# Side-chain replacements in a nanobody against a bacterial UBP-type domain

The target is a bacterial protein containing a UBP-type domain. The site in question combines exposed aromatic side chains on its strands with neighbouring loops rich in polar and charged residues.

Target sequence: MTAHPGGLGADPHIRVIRPVPPPAQHACAECVQLGTPWVHLRQCLTCGQVGCCDSSPMRHARAHAAATGHVIVRSIEPGENWRWCYVDEQFV

Starting nanobody: QVQLVESGGALVQPGGSLRLSCAASGFDLSRAIPRWYRQAPGKEREWVAGMQDIRGSPSYEDSVKGRFTISRDDARNTVYLQMNSLKPEDTAVYYCNVLGRLEYWGQGTQVTVSS

Numbering runs sequentially along each chain rather than following an antibody scheme. Every structure and binding verdict here comes from prediction, and none from measurement. Each round changes the incumbent, the best design so far, and is compared with it.

## Round 1: I54R and S59R

Problem: What is the predicted effect of the nanobody's I54R and S59R on binding?

Solution: Negative. In CDR2 of the incumbent, I54 rests against target L8 and F91, while S59 hydrogen-bonds to the backbone of target G79. The variant has no reliable pose. Long, charged arginines may suit neither a greasy patch nor a close backbone contact.

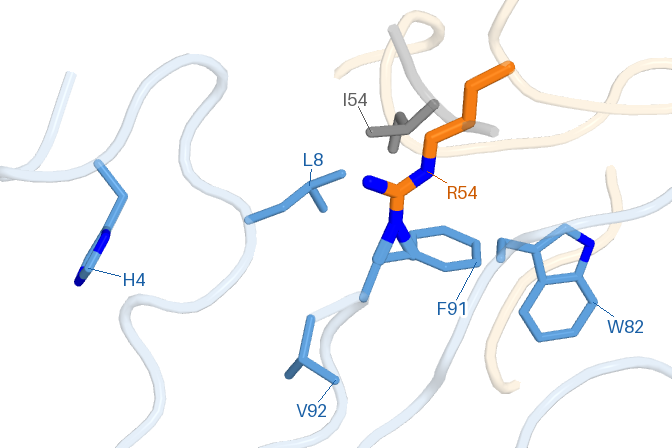
I54R near target H4, L8, W82 and F91, with the old side chain gray, the new one orange and target residues blue. Here and below, any dashes link polar atoms that lie close in one sampled model; a bond that most other predictions lack is treated as absent in the text.

## Round 2: I33T and S59E

Problem: Explain whether the I33T, S59E variant is expected to gain or lose affinity.

Solution: It loses predicted affinity. I33 in CDR1 lies against target W82 and F91, and threonine offers those rings less hydrocarbon. Glutamate is longer than the serine beside target G79, and charged. Either could explain why no convincing complex emerges.

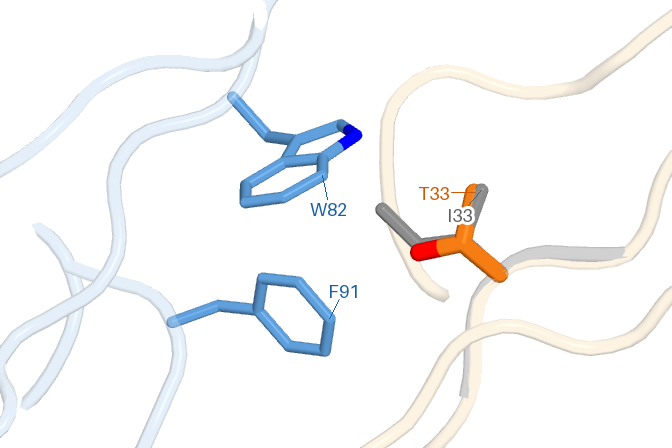
I33T beside target W82 and F91, with the variant overlaid on the earlier pose.

## Round 3: I54V and R55K

Problem: Is the I54V, R55K variant a stronger binder in the model?

Solution: No, it is predicted to be weaker, and its placement is uncertain. R55 in CDR2 only grazes target H4 and L8, and lysine keeps its charge. Valine shortens the side chain reaching target L8 and F91, making it the likelier cause, though neither replacement is tested alone.

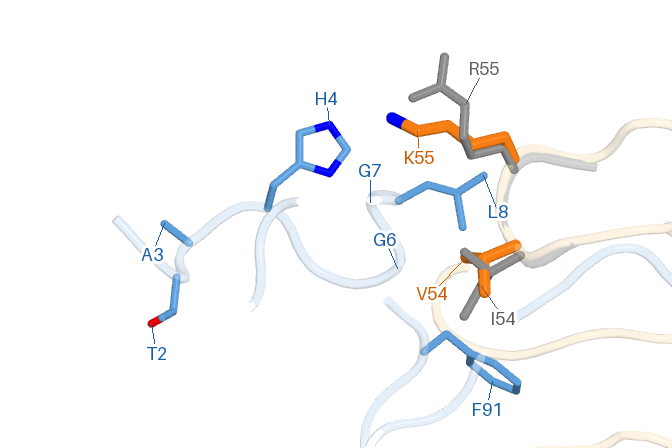
R55K and I54V near target H4, G6, L8 and F91.

## Round 4: Q52Y and I54T

Problem: What effect are Q52Y and I54T expected to have on binding?

Solution: A negative one, with no dependable pose. The backbone of Q52 in CDR2 hydrogen-bonds to that of target N81. Tyrosine could make the same bond, but its ring may crowd the loop, while threonine brings a hydroxyl to the nonpolar target L8 and F91.

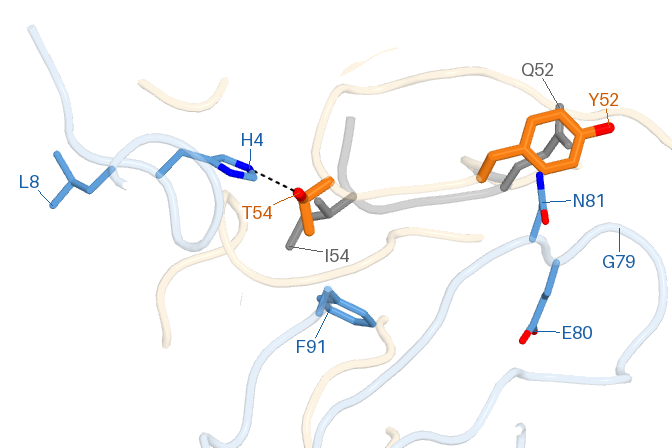
Q52Y and I54T near target L8, E80, N81 and F91.

## Round 5: R35K and D53E

Problem: Does computed affinity rise or fall with R35K and D53E, and why?

Solution: It falls, and the model cannot settle on a complex. R35 forms a salt bridge with target E80, while D53 in CDR2 just brushes target N81 and W82. Both charges are preserved, which suggests that length or hydrogen-bonding geometry matters at one position or both.

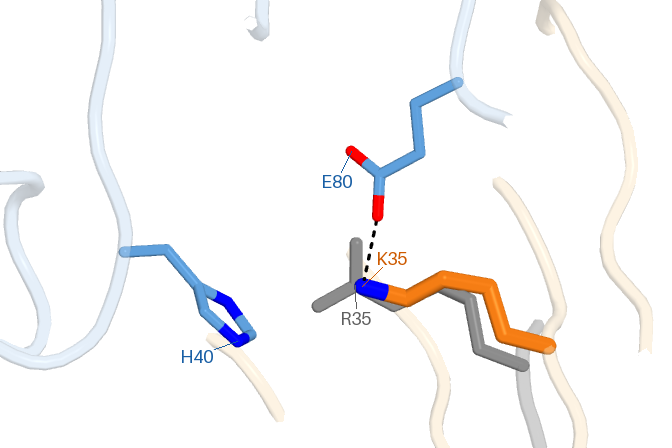
R35K beside target H40 and E80.

## Round 6: A32Q and D53W

Problem: Do A32Q and D53W make a stronger predicted binder?

Solution: No, a weaker one. A32 in CDR1 has only a glancing contact with target F91, and D53 is similarly marginal. Both grow, and the variant cannot be placed with confidence. Crowding is possible, but such faint contacts explain little.

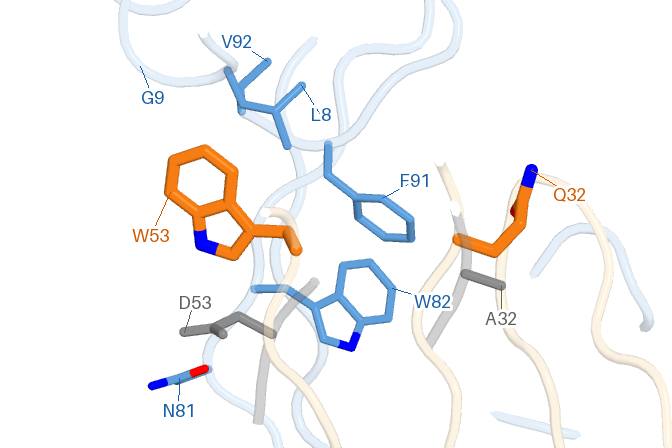
D53W and A32Q near target L8, N81, W82 and F91.

## Round 7: L99Y and G100L

Problem: What do L99Y and G100L do to predicted binding?

Solution: The effect is strongly positive. In CDR3, L99 meets only target W82, whereas Y99 spans W82, W84 and F91. A broad ring plausibly suits this aromatic cluster. L100, like the glycine before it, hardly engages the target, though it may shape the loop and so share the credit.

Elsewhere, nanobody E103 gains a salt bridge with target R42, and Q52 gains a hydrogen bond to target N81. Nanobody R101 gives up its salt bridge with target D54 but escapes the like charges of target R59 and R62, while nanobody R35 draws near the positive target R42. This variant becomes the incumbent.

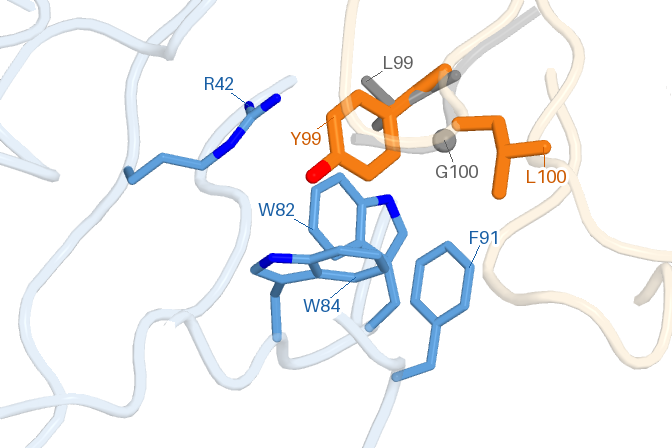
L99Y and G100L near target R42, W82, W84 and F91.

## Round 8: R55S and E103Y

Problem: Explain whether the R55S, E103Y variant gains or loses modelled affinity.

Solution: It loses a great deal, and no reliable pose remains. R55 has no lasting contact in the incumbent, but E103 in CDR3 hydrogen-bonds to target H40 and S55 and pairs with target R42. Putting a bulky neutral ring in that polar spot is the more probable cause.

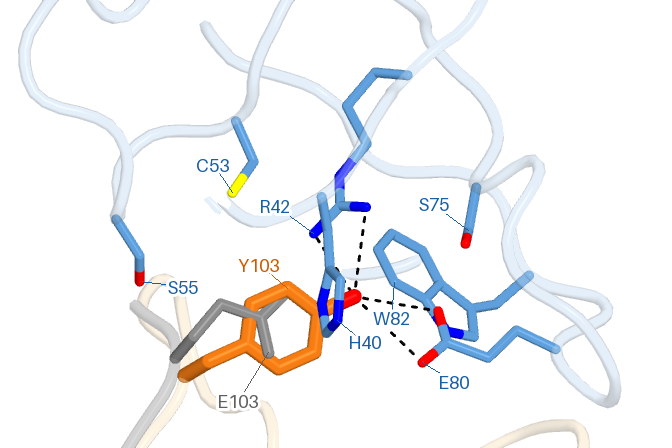
E103Y near target H40, R42, C53 and S55.

## Round 9: I33A and S59I

Problem: Is the I33A, S59I variant expected to bind more tightly?

Solution: No, it is predicted to be far weaker, with its position unresolved. Alanine removes most of the side chain touching target W82 and F91. Isoleucine adds branched bulk where serine sits against target G79. A cavity, a clash or both could be responsible.

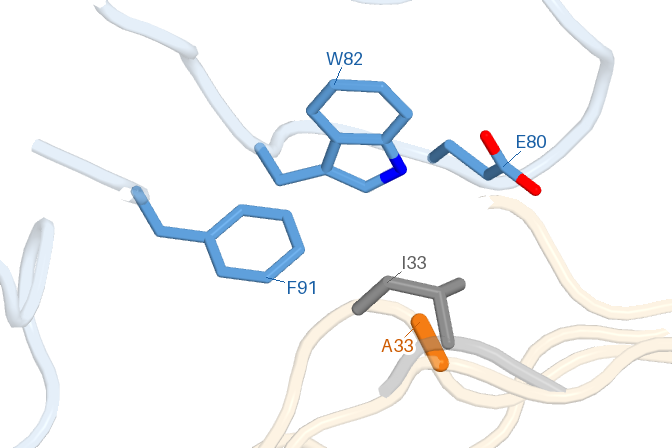
I33A near target E80, W82 and F91, with the variant overlaid on the earlier pose.

## Round 10: R101Y and E103D

Problem: How do R101Y and E103D affect computed binding?

Solution: Positively. In CDR3, R101 lies on target W84 and forms a salt bridge with target E89, while Y101 rests against both without the charge. D103 loses glutamate's salt bridge with target R42, keeps the hydrogen bonds to target H40 and S55, and adds another to S55.

Ring packing and a shorter, well-placed acid apparently outweigh the lost ion pairs, though their shares cannot be separated. Both replacements enter the incumbent.

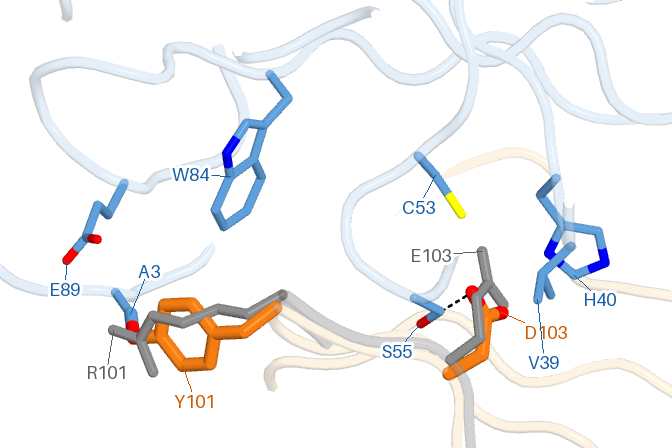
E103D and R101Y near target H40, S55, W84 and E89.

## Round 11: D28T and S57T

Problem: Is affinity predicted to be gained or lost with D28T and S57T, and why?

Solution: It is gained. Neither position 28 in CDR1 nor 57 in CDR2 holds a steady contact, before or after. Nanobody R55 now meets target P5, and Q52 loses its extra hydrogen bond to target N81. The contacts do not clearly explain the gain, which may reflect loop shape. Both threonines are carried forward.

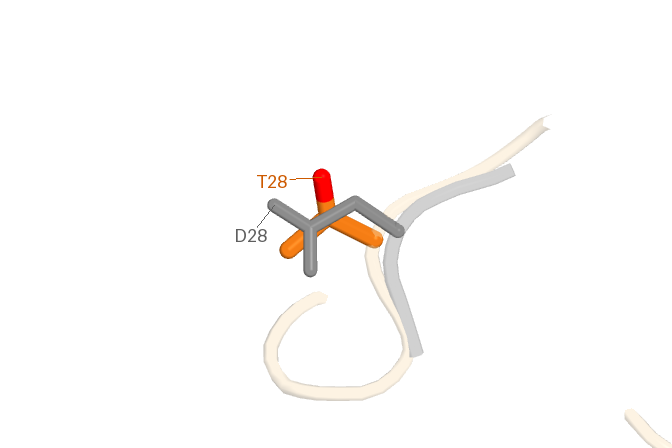
D28T, with no target residue near enough to draw.

## Round 12: R31Y and Q52P

Problem: Does the model make the R31Y, Q52P variant a stronger binder?

Solution: No, a much weaker one, without a trustworthy pose. R31 in CDR1 only skims target F91. Proline lacks an amide hydrogen and restricts the backbone, so it could disturb the main-chain bond between position 52 and target N81.

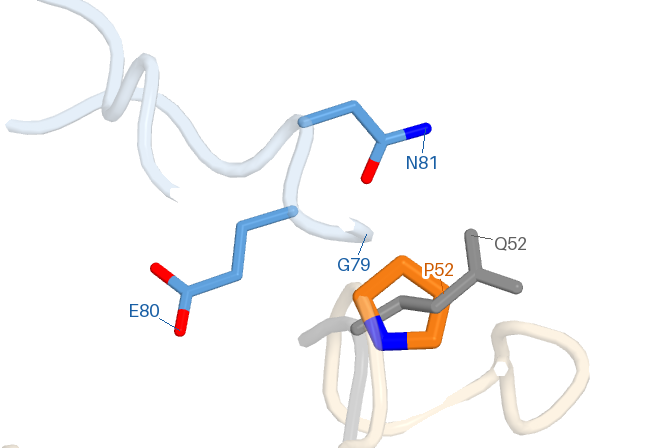
Q52P beside target G79, E80 and N81.

## Round 13: I54P and Y99V

Problem: What is the expected effect of I54P and Y99V on binding?

Solution: Strongly negative. I54 now touches target G6, L8 and F91, but proline retains only F91. V99 keeps target W82 and lets go of W84 and F91. Nanobody Y101 also loses target W84, and D103 loses a hydrogen bond to target S55. Smaller side chains seem to leave the nonpolar surface underfilled.

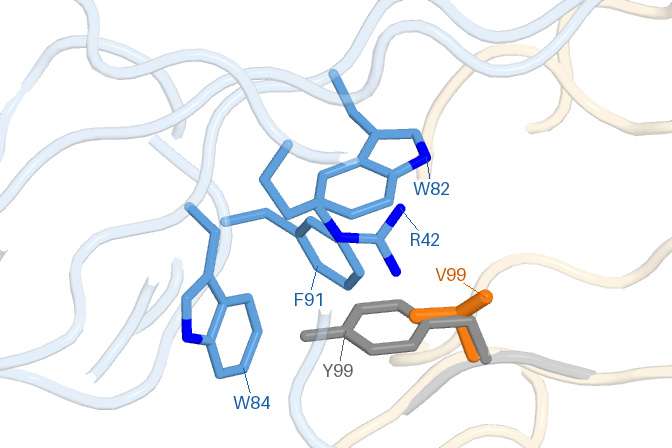
Y99V near target R42, W82, W84 and F91.

## Round 14: I33L and Y99L

Problem: Explain whether I33L and Y99L raise or lower predicted affinity.

Solution: They lower it sharply, and the complex becomes uncertain. Position 99 returns to leucine, which in the starting design reaches only target W82. L33 keeps isoleucine's size but branches differently beside target W82 and F91. Both may fit the aromatic cluster less well.

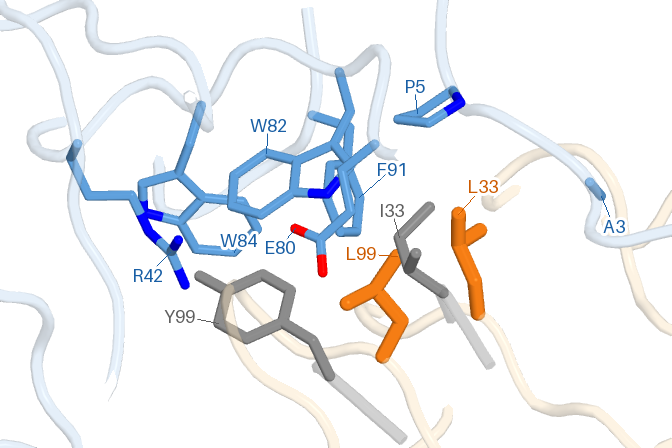
Y99L and I33L near target W82, W84 and F91.

## Round 15: R31A and L102Y

Problem: Is the R31A, L102Y variant a stronger binder by prediction?

Solution: No, it is weaker. A31 grazes target F91 as arginine does, and Y102 in CDR3 lies against target D54 as leucine does. Nanobody Q52 even regains a hydrogen bond to target N81. The contacts leave this loss unexplained.

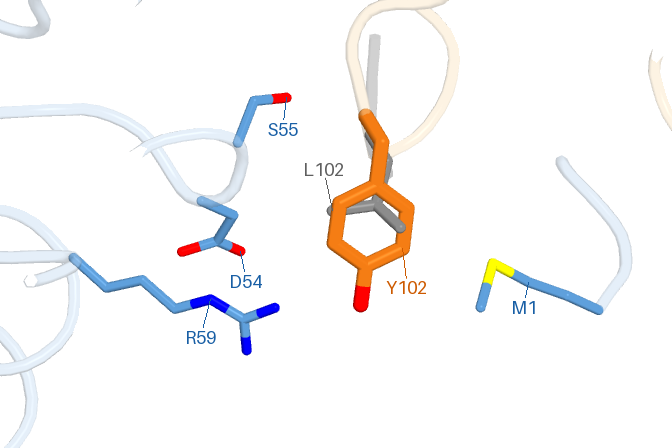
L102Y near target D54, S55 and R59.

## Round 16: I54V and L102S

Problem: What is the modelled effect of I54V and L102S on binding?

Solution: Negative. V54 keeps target F91 but no longer reaches G6 or L8. S102 trades leucine's contact with target D54 for a hydrogen bond to target S55, which seems too little to repay the lost packing.

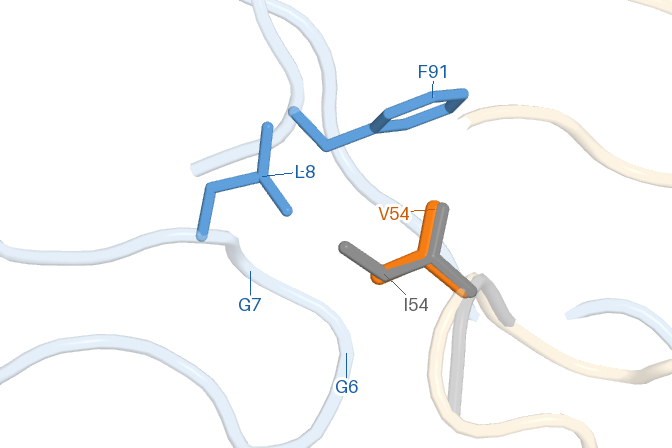
I54V near target G6, G7, L8 and F91.

## Round 17: Q52L and S59F

Problem: Should the Q52L, S59F variant gain or lose computed affinity, and why?

Solution: It loses heavily and has no credible pose. Leucine puts a nonpolar side chain where Q52 pairs with target N81. Phenylalanine cannot reproduce serine's hydrogen bond to target G79 and may be too large there.

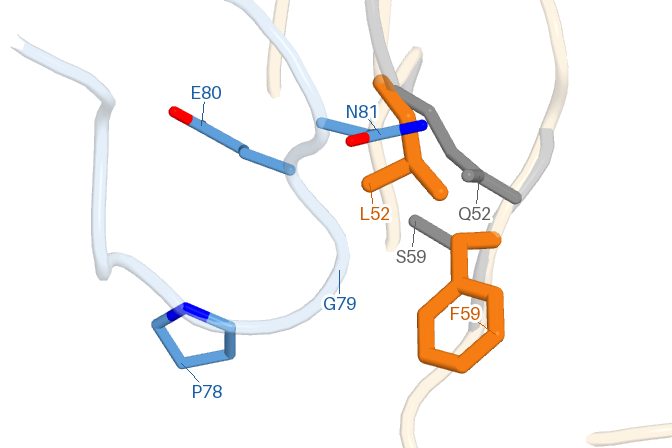
Q52L and S59F near target P78, G79, E80 and N81, with the variant overlaid on the earlier pose.

## Round 18: Q52T and D103Q

Problem: Are Q52T and D103Q predicted to give a stronger binder?

Solution: No, a far weaker one that the model cannot place reliably. Threonine branches next to the backbone that bonds to target N81. Glutamine is longer than D103 and uncharged, so it may serve target H40 and S55 poorly.

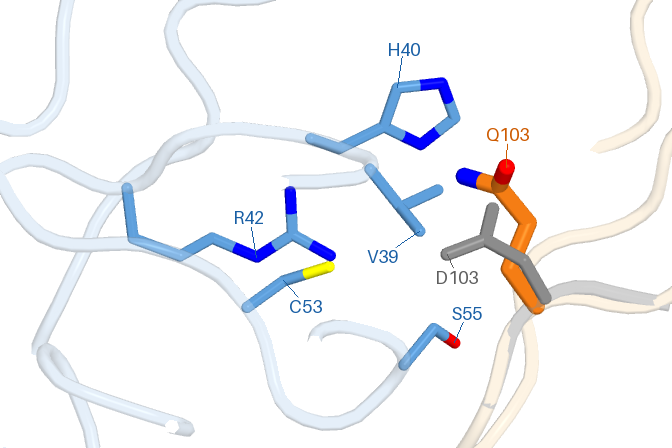
D103Q near target H40, R42 and S55, with the variant overlaid on the earlier pose.

## Round 19: R31M and Q52H

Problem: How are R31M and Q52H expected to affect binding?

Solution: Very negatively, with the pose again in doubt. Methionine removes the charge from a residue only just touching target F91. Histidine is polar but stiffer than glutamine and may sit badly beside target N81, although these contacts do not settle the cause.

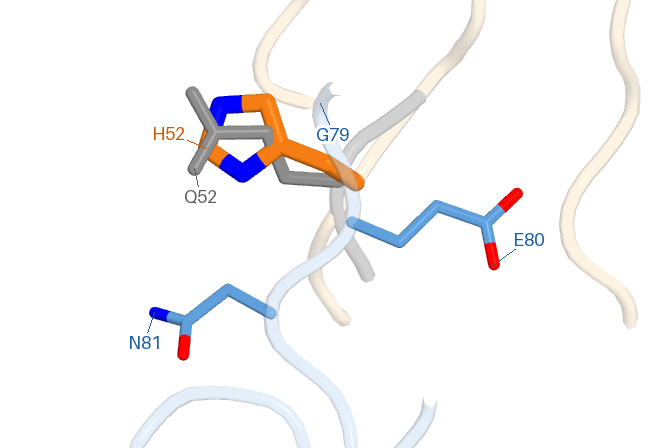
Q52H beside target G79, E80 and N81.

## The resulting design

The best design is the round 11 variant, which carries D28T, S57T, L99Y, G100L, R101Y and E103D. It has a confidently modelled interface and is predicted to bind far better than the starting nanobody.

Its sequence: QVQLVESGGALVQPGGSLRLSCAASGFTLSRAIPRWYRQAPGKEREWVAGMQDIRGTPSYEDSVKGRFTISRDDARNTVYLQMNSLKPEDTAVYYCNVYLYLDYWGQGTQVTVSS

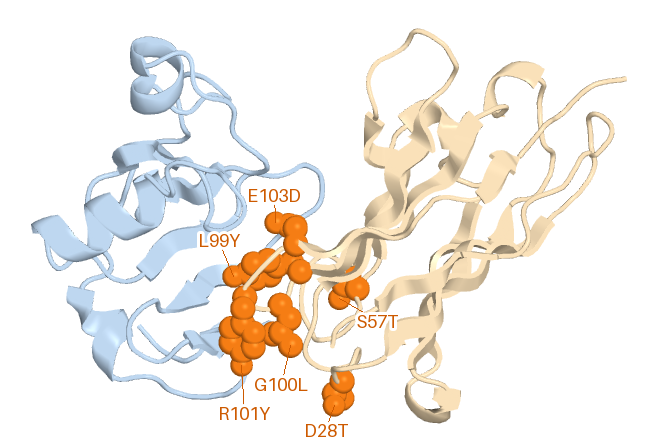
The whole final complex, with the target pale blue, the nanobody pale orange and side chains that differ from the start as orange spheres.

## What this target wants from a binder

The predictions favor broad coverage of the target's W82, W84 and F91. The nanobody supplies it with tyrosines at 99 and 101 and isoleucines at 33 and 54, the latter also reaching target G6 and L8. Variants with smaller or more polar residues at 33 or 54, or with leucine or valine replacing Y99, all fare worse.

Around that cluster, the predictions favor an acid at nanobody position 103, aspartate in the best design, facing target H40 and S55, and leucine at 102 against target D54. Along the target loop from P78 to N81, they favor keeping nanobody W47, R35, Q52 and S59, which provide packing, a salt bridge and hydrogen bonds to the target's backbone.

They disfavor larger residues at 59, neutral ones at 103 and every substitute tried at 52. Salt bridges alone are a poor guide, since one improvement gives some up. Because all replacements come in pairs, these preferences are inferences from recurring patterns rather than isolated effects.